# Mutations in an antibody Fv against a Mesorhizobium LysR-type protein

The target was the HTH lysR-type domain-containing protein from an unclassified Mesorhizobium.

Target sequence: MIGPALDIDTVRAFVLVADLRSFTRAAEAMETSQAAVSLKLKRLEERLDCRLLERTPRQVRLSGHGGVFLGRAATA

Starting Fv, numbered sequentially along each chain: VH: QVQLVQSGAEVRKPGASVKVSCKASGDTSNLLVASWVRQAPGQGLEWMGGIIEYYGIINYAQAFQGRVTITANESTSTAYMELSSLRSEDTAIYYCARLKDDIDGLLYWGAGTLVTVSS VL: DIQMTQSPSTLSASIGDRVTITCRASEGVSNYLAWYQQKPGKAPKLLIYKASTLQSGAPSRFSGSGSGTDFTLTISSLQPDDFATYYCQQNYGSSRTFGGGTKLEIK

Predicted complex (target, then binder):
Amino acid sequence: MIGPALDIDTVRAFVLVADLRSFTRAAEAMETSQAAVSLKLKRLEERLDCRLLERTPRQVRLSGHGGVFLGRAATA
Amino acid sequence: QVQLVQSGAEVRKPGASVKVSCKASGDTSNLLVASWVRQAPGQGLEWMGGIIEYYGIINYAQAFQGRVTITANESTSTAYMELSSLRSEDTAIYYCARLKDDIDGLLYWGAGTLVTVSS
Amino acid sequence: DIQMTQSPSTLSASIGDRVTITCRASEGVSNYLAWYQQKPGKAPKLLIYKASTLQSGAPSRFSGSGSGTDFTLTISSLQPDDFATYYCQQNYGSSRTFGGGTKLEIK
């Protein structure tokens, strides 16, 4: 569930990164920088107090919480 | 307030590698990006690559792909750059520079590390 | 990588002059463009980010404008302290390429 305190651009950034599996492609879709996308997602994870994306040098991966959050964001 | 302290000057022969470190101190909680920028004598600034530490995202400039490796240790607030297969044209000052969360620009800069490559 | 073409490469001007330096990107970078000042023997210093936002502590005589591919740095009234080399840098997408620089010489 997405509460009224969540910024729409932040949710969009997460959905784009999850769908495209790429910070670069998400940044291009949002017409912004990788750093800006990463900051939005870092702030989201801090707000939710959980990791939605796993750190890997080779690929973007959802955590278990990331999968649940994506499902909720997609149905809202 | 952030200070970036880089490792000392290096002399290398062609074909060798060099690894430069950059330690951040002060209010390091807001640092998002570490970038490496070099400047050959009398030349302009050349971005080599960078890392977004929180997600481990690494990007290399096309000219350095395959020769540069950028890493970071978040627990020590230290970023590293290693350049391999050194040539004389790699003689330059190597800067580390860091972006703070809210600013899409390199706000903090180290004093630079001179790397000299000579036979 | 996005290429940045900066002009002029050298500029001579008198104290009090209005000075303009330009930067052109090979593809659109939105407003993700920064300007740096570098004095001899020193690391670069951030002046402007996001094309037009003046960095805290930078003199108000510096301003930036533009979006997309064409960007301008302006010094409204040149001071002796402004003798330096100026660089633009795009920060769009995944690369952060610099322009070739403009050496500002004060007559």

All structures and outcomes here were computed, and none was tested experimentally.

## Heavy leucine 99 to isoleucine

The calculation was indifferent to changing heavy leucine 99 to isoleucine, so the starting design remained the running best. Both isomers only grazed target Ala35.

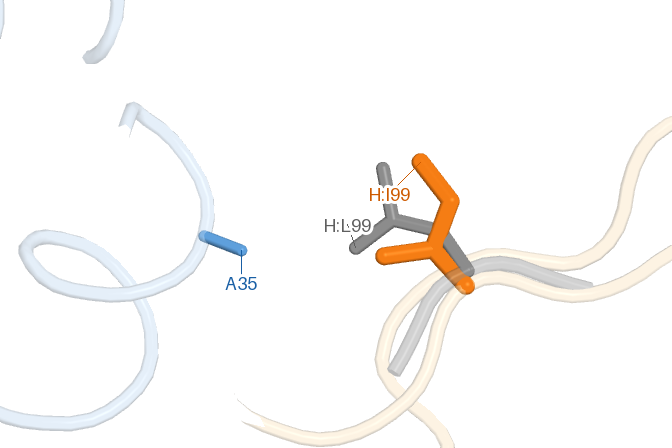
Heavy leucine 99 to isoleucine near target Ala35, with the old binder overlaid on the new pose, the old side chain gray, the new one orange and the target blue. Here and below, any dashes link polar atoms that lie close in one sampled model; the text goes by what most predictions agree on, which may be fewer bonds.

## Heavy aspartate 101 to glutamate

Heavy aspartate 101 to glutamate was favored by the calculation and became the running best. Glutamate kept the aspartate's packing against target Leu39 and added salt bridges to target Lys42 and Arg43. Its extra methylene probably brought the charge within their reach, outweighing a lost contact between heavy Leu32 and target Leu39.

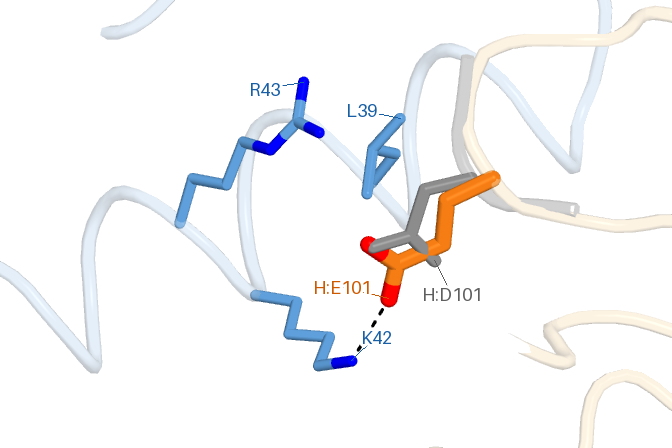
Heavy aspartate 101 to glutamate, with target Leu39, Lys42 and Arg43.

## Heavy isoleucine 57 to lysine

The calculation strongly disfavored heavy isoleucine 57 to lysine. Isoleucine had rested against target Phe23, and the mutant could not be placed reliably. A flexible, charged side chain was probably a poor partner for that nonpolar ring.

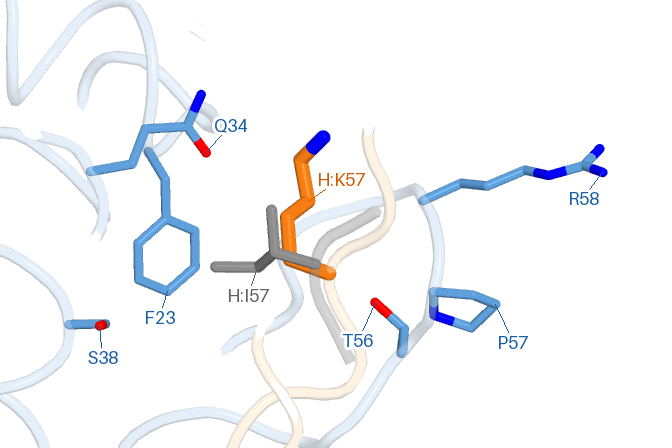
Heavy isoleucine 57 to lysine, near target Phe23, Gln34 and Arg58.

## Heavy leucine 32 to isoleucine and asparagine 59 to aspartate; light glycine 93 to glutamate and arginine 96 to serine

The mutant combining heavy Ile32 and Asp59 with light Glu93 and Ser96 was strongly disfavored, and its pose was uncertain. Previously, heavy Leu32 had packed against target Ala35, which light Arg96 brushed, and heavy Asn59 had hydrogen-bonded to target Gln34. Light Gly93 had bonded backbone to backbone with target Thr32 and Gln34. A side chain there may have obstructed that close approach, but the mutations' effects could not be separated.

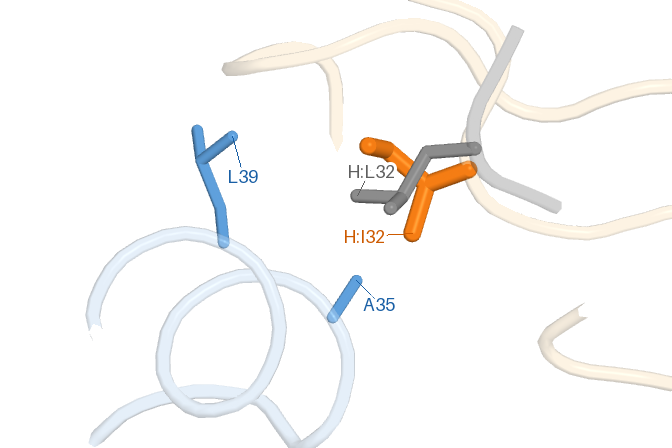
Heavy leucine 32 to isoleucine in the combined mutant, with target Ala35 and Leu39.

## Light serine 94 to glycine

Light serine 94 to glycine was neither favored nor disfavored, and serine stayed. It had made only glancing contact with target Thr24 and Gln34, and glycine still brushed Gln34, so there was apparently little to lose.

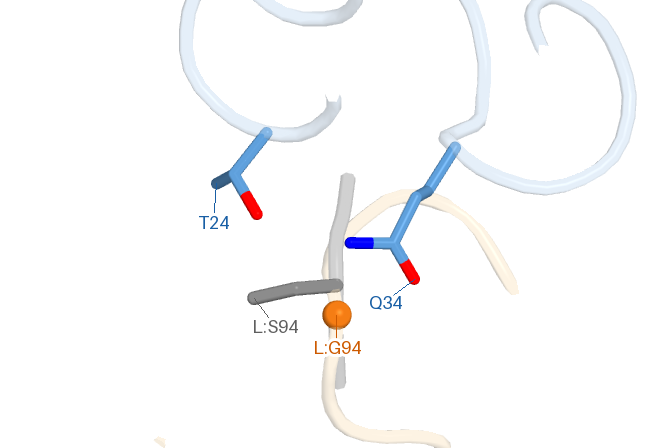
Light serine 94 to glycine, with target Thr24 and Gln34.

## Heavy tyrosine 54 to glutamate

Heavy tyrosine 54 to glutamate came out about level with the running best and was not kept. Tyrosine had packed against target Lys42 and hydrogen-bonded to target Glu45. Glutamate gave these up, retained the backbone hydrogen bond to target Arg55 and added a salt bridge to it. That gain may have been offset by the lost contacts and the like charge of nearby Glu45.

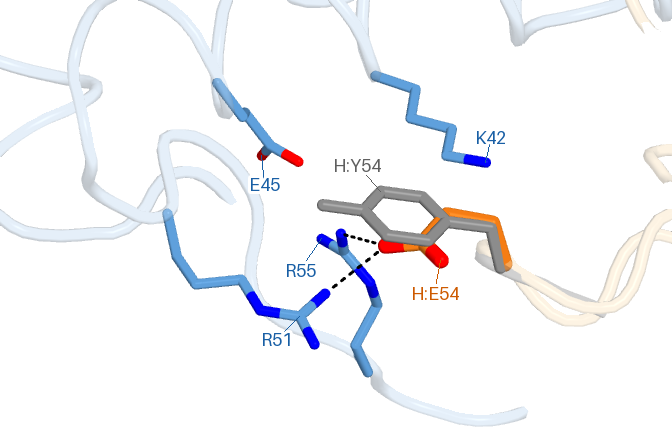
Heavy tyrosine 54 to glutamate, among target Lys42, Glu45, Arg51 and Arg55.

## Heavy isoleucine 57 to arginine and aspartate 102 to glutamate; light tyrosine 32 to phenylalanine and glycine 93 to isoleucine

Together, heavy Arg57 and Glu102 with light Phe32 and Ile93 were disfavored by a wide margin, leaving no dependable pose. Heavy Ile57 had contacted target Phe23, and heavy Asp102 had formed a salt bridge with target Arg43. Light Tyr32 and Gly93 had both hydrogen-bonded to target Thr32. A charge at heavy 57 and a side chain at light 93 had each appeared in an earlier strongly disfavored mutant, making them plausible but unproven causes.

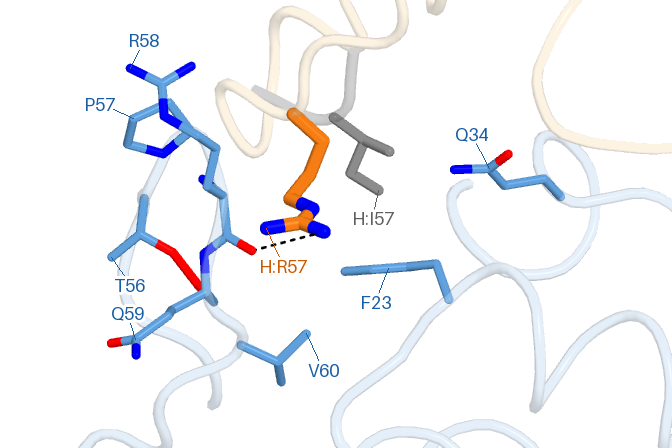
Heavy isoleucine 57 to arginine in the combined mutant, near target Phe23, Pro57 and Arg58.

## Heavy leucine 32 to isoleucine

On its own, heavy leucine 32 to isoleucine was disfavored by the calculation. Its packing shifted from target Ala35 to Leu39, and heavy Glu101 lost its salt bridge to target Lys42. Branching closer to the backbone may have disturbed the fit along this helix.

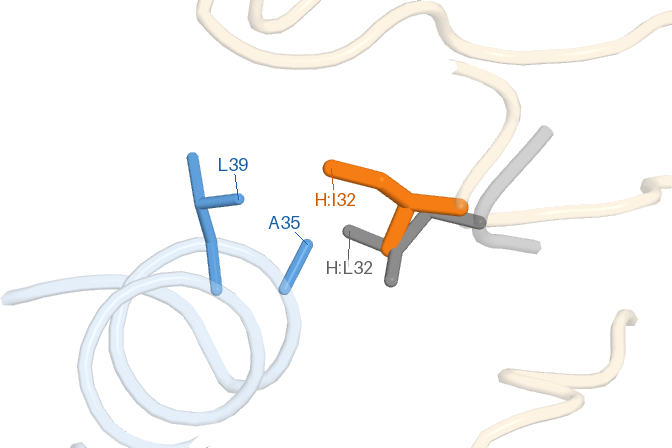
Heavy leucine 32 to isoleucine alone, with target Ala35 and Leu39.

## Heavy isoleucine 52 to methionine

The calculation disfavored heavy isoleucine 52 to methionine. Both residues lay against target Gln34 and Ser38, so the contacts did not explain the difference.

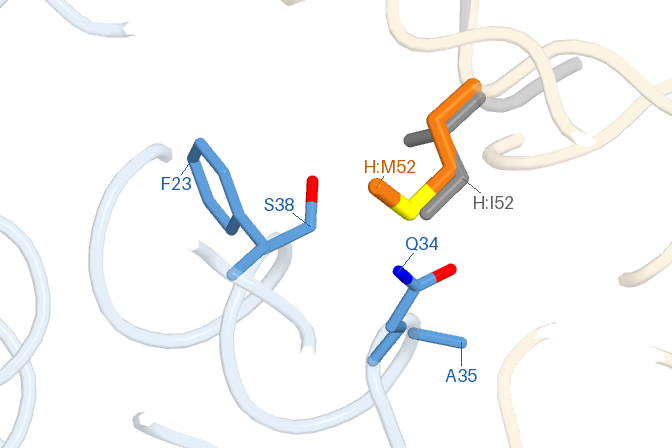
Heavy isoleucine 52 to methionine, with target Phe23, Gln34, Ala35 and Ser38.

## Heavy tyrosine 55 to methionine

Changing heavy tyrosine 55 to methionine was disfavored. Tyrosine had nestled among target Phe23, Ser38, Leu41, Glu45 and Leu53, hydrogen-bonding to Glu45 and the backbone of Leu41 and Lys42. Methionine kept most of the packing but lost those bonds and the Glu45 contact. Heavy Ile52 also parted from target Ser38, and heavy Glu74 lost its salt bridge to target Arg55. A flexible chain may have filled this pocket less well than a ring.

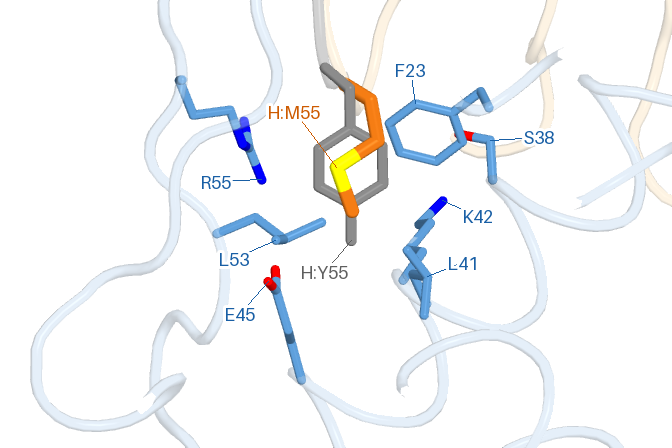
Heavy tyrosine 55 to methionine, among target Phe23, Leu41, Glu45 and Leu53.

## Light tyrosine 32 to phenylalanine

Light tyrosine 32 to phenylalanine made no appreciable difference and was not carried forward. The ring still lay against target Thr32 and Ser33, suggesting that the lost hydrogen bond to Thr32 had contributed little.

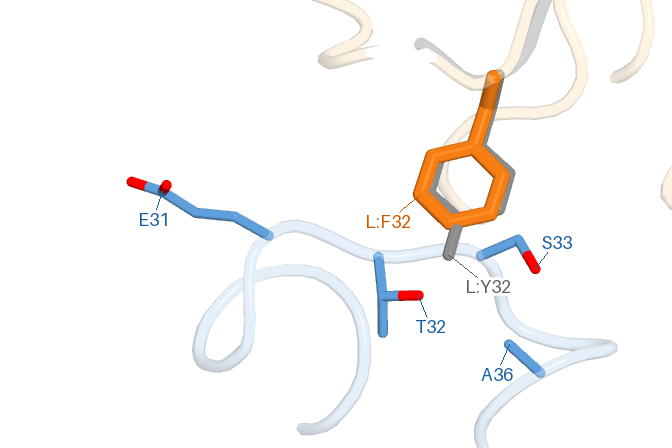
Light tyrosine 32 to phenylalanine, with target Glu31, Thr32, Ser33 and Ala36.

## Heavy tyrosine 55 to phenylalanine

The calculation favored heavy tyrosine 55 to phenylalanine, which joined heavy Glu101 in the running best. Phenylalanine lost the tyrosine's hydrogen bonds but kept all its packing and extended it to target Lys42 and Arg55. Heavy Leu32 regained target Leu39, and heavy Tyr54 packed against target Glu45, although the salt bridge from heavy Glu74 to target Arg55 disappeared.

Methionine had lost the same polar contacts and been disfavored. The pocket therefore seemed to reward the aromatic ring, while burying a hydroxyl may have cost more than its hydrogen bonds returned.

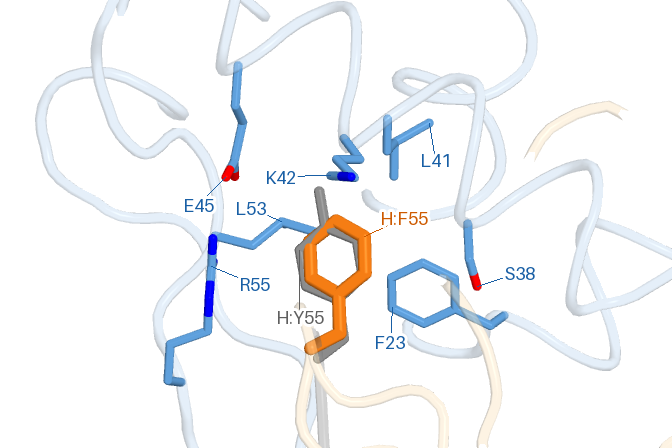
Heavy tyrosine 55 to phenylalanine, among target Phe23, Leu41, Lys42, Glu45, Leu53 and Arg55.

## Heavy leucine 32 to alanine and tyrosine 54 to leucine; light tyrosine 32 to leucine and tyrosine 92 to histidine

Introducing heavy Ala32 and Leu54 with light Leu32 and His92 was strongly disfavored, and no trustworthy pose emerged. Heavy Leu32 had covered target Ala35 and Leu39, and heavy Tyr54 had engaged target Lys42, Glu45 and Arg55. The light tyrosines had spanned target Glu31 to Ser33. Shrinking all these side chains probably removed too much packing, though no single mutation could be blamed.

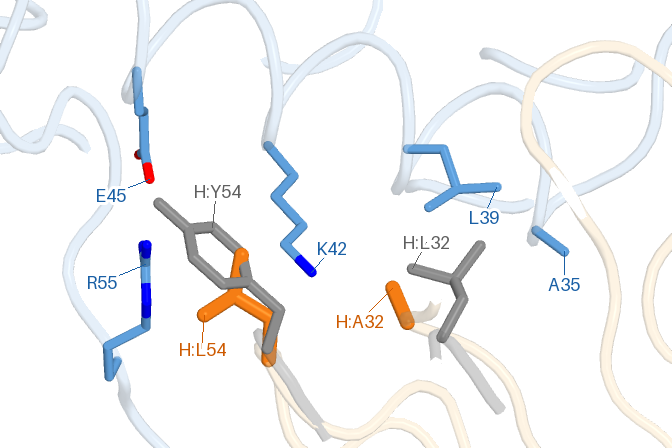
Heavy tyrosine 54 to leucine and leucine 32 to alanine, with target Ala35, Leu39, Lys42, Glu45 and Arg55.

## Heavy isoleucine 103 to valine

Heavy isoleucine 103 to valine was neutral in the calculation, and the running best stood. Neither residue made consistent contact with the target, which likely explained why removing a carbon mattered so little.

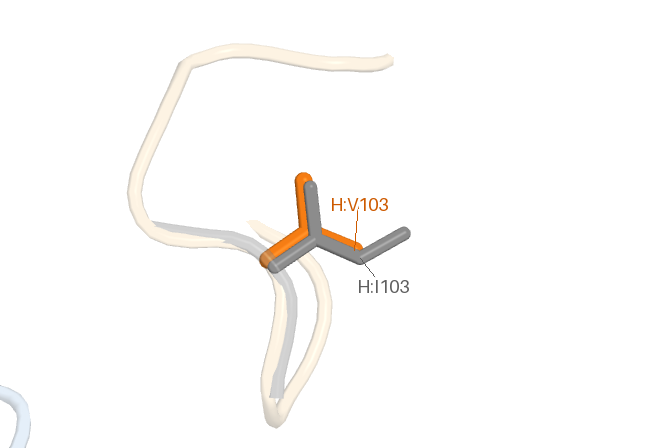
Heavy isoleucine 103 to valine, with no target residue near enough to show.

## Heavy asparagine 30 to aspartate; light tyrosine 32 to asparagine, tyrosine 92 to phenylalanine and arginine 96 to tyrosine

Heavy Asp30 with light Asn32, Phe92 and Tyr96 was favored by the calculation and became the running best. Light Asn32 still packed against target Thr32, but traded the tyrosine's hydrogen bond there and its Ser33 contact for a bond to the target Glu31 backbone. Light Phe92 lay against target Glu28 and Glu31, whereas tyrosine had covered Glu31 and Thr32. Light Tyr96 grazed target Ala35, as arginine had, and also Ser33. Heavy position 30 had no stable contact before or after.

Elsewhere, heavy Leu99 settled against target Ala35, and light Gly93 recovered the backbone bonds to target Thr32 and Gln34 seen in earlier designs. The light chain may have seated better on this loop, but the gain could be credited only to the whole set.

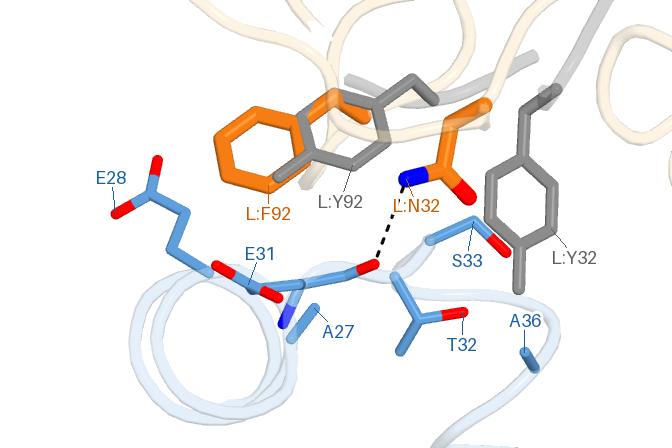
Light tyrosine 92 to phenylalanine and tyrosine 32 to asparagine, near target Glu28, Glu31, Thr32 and Ser33.

## The final design and what the target wanted

The best design overall carried heavy Asp30, Phe55 and Glu101 with light Asn32, Phe92 and Tyr96. It was strongly favored over the start, and its interface was predicted with confidence.

Final Fv: VH: QVQLVQSGAEVRKPGASVKVSCKASGDTSDLLVASWVRQAPGQGLEWMGGIIEYFGIINYAQAFQGRVTITANESTSTAYMELSSLRSEDTAIYYCARLKEDIDGLLYWGAGTLVTVSS VL: DIQMTQSPSTLSASIGDRVTITCRASEGVSNNLAWYQQKPGKAPKLLIYKASTLQSGAPSRFSGSGSGTDFTLTISSLQPDDFATYYCQQNFGSSYTFGGGTKLEIK

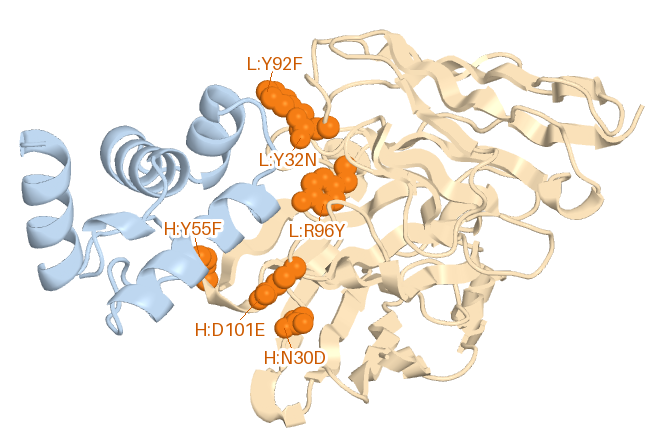
The final complex, with the target pale blue, the binder pale orange and the side chains that differ from the start as orange spheres.

On the heavy chain, the predictions favored a nonpolar aromatic ring at position 55, in the pocket around target Phe23, Leu41 and Leu53. They preferred Ile57 against target Phe23, Ile52 against target Gln34 and Ser38, and Leu32 against target Ala35 and Leu39. Heavy position 101 did best with an acid long enough to reach target Lys42 and Arg43, while heavy Asp102 also paired with Arg43.

On the light chain, the favored design kept Gly93 bonded to the backbone of target Thr32 and Gln34, and took Asn32, Phe92 and Tyr96 as part of one set. The single mutations tried at heavy 54, 99 and 103 and light 32 and 94 were tolerated without gain.

The predictions argued against a positive charge at heavy 57, methionine at heavy 52 or 55, and isoleucine at heavy 32. Replacing light Gly93 or shrinking several packing residues also looked risky, although that evidence came only from combined mutants.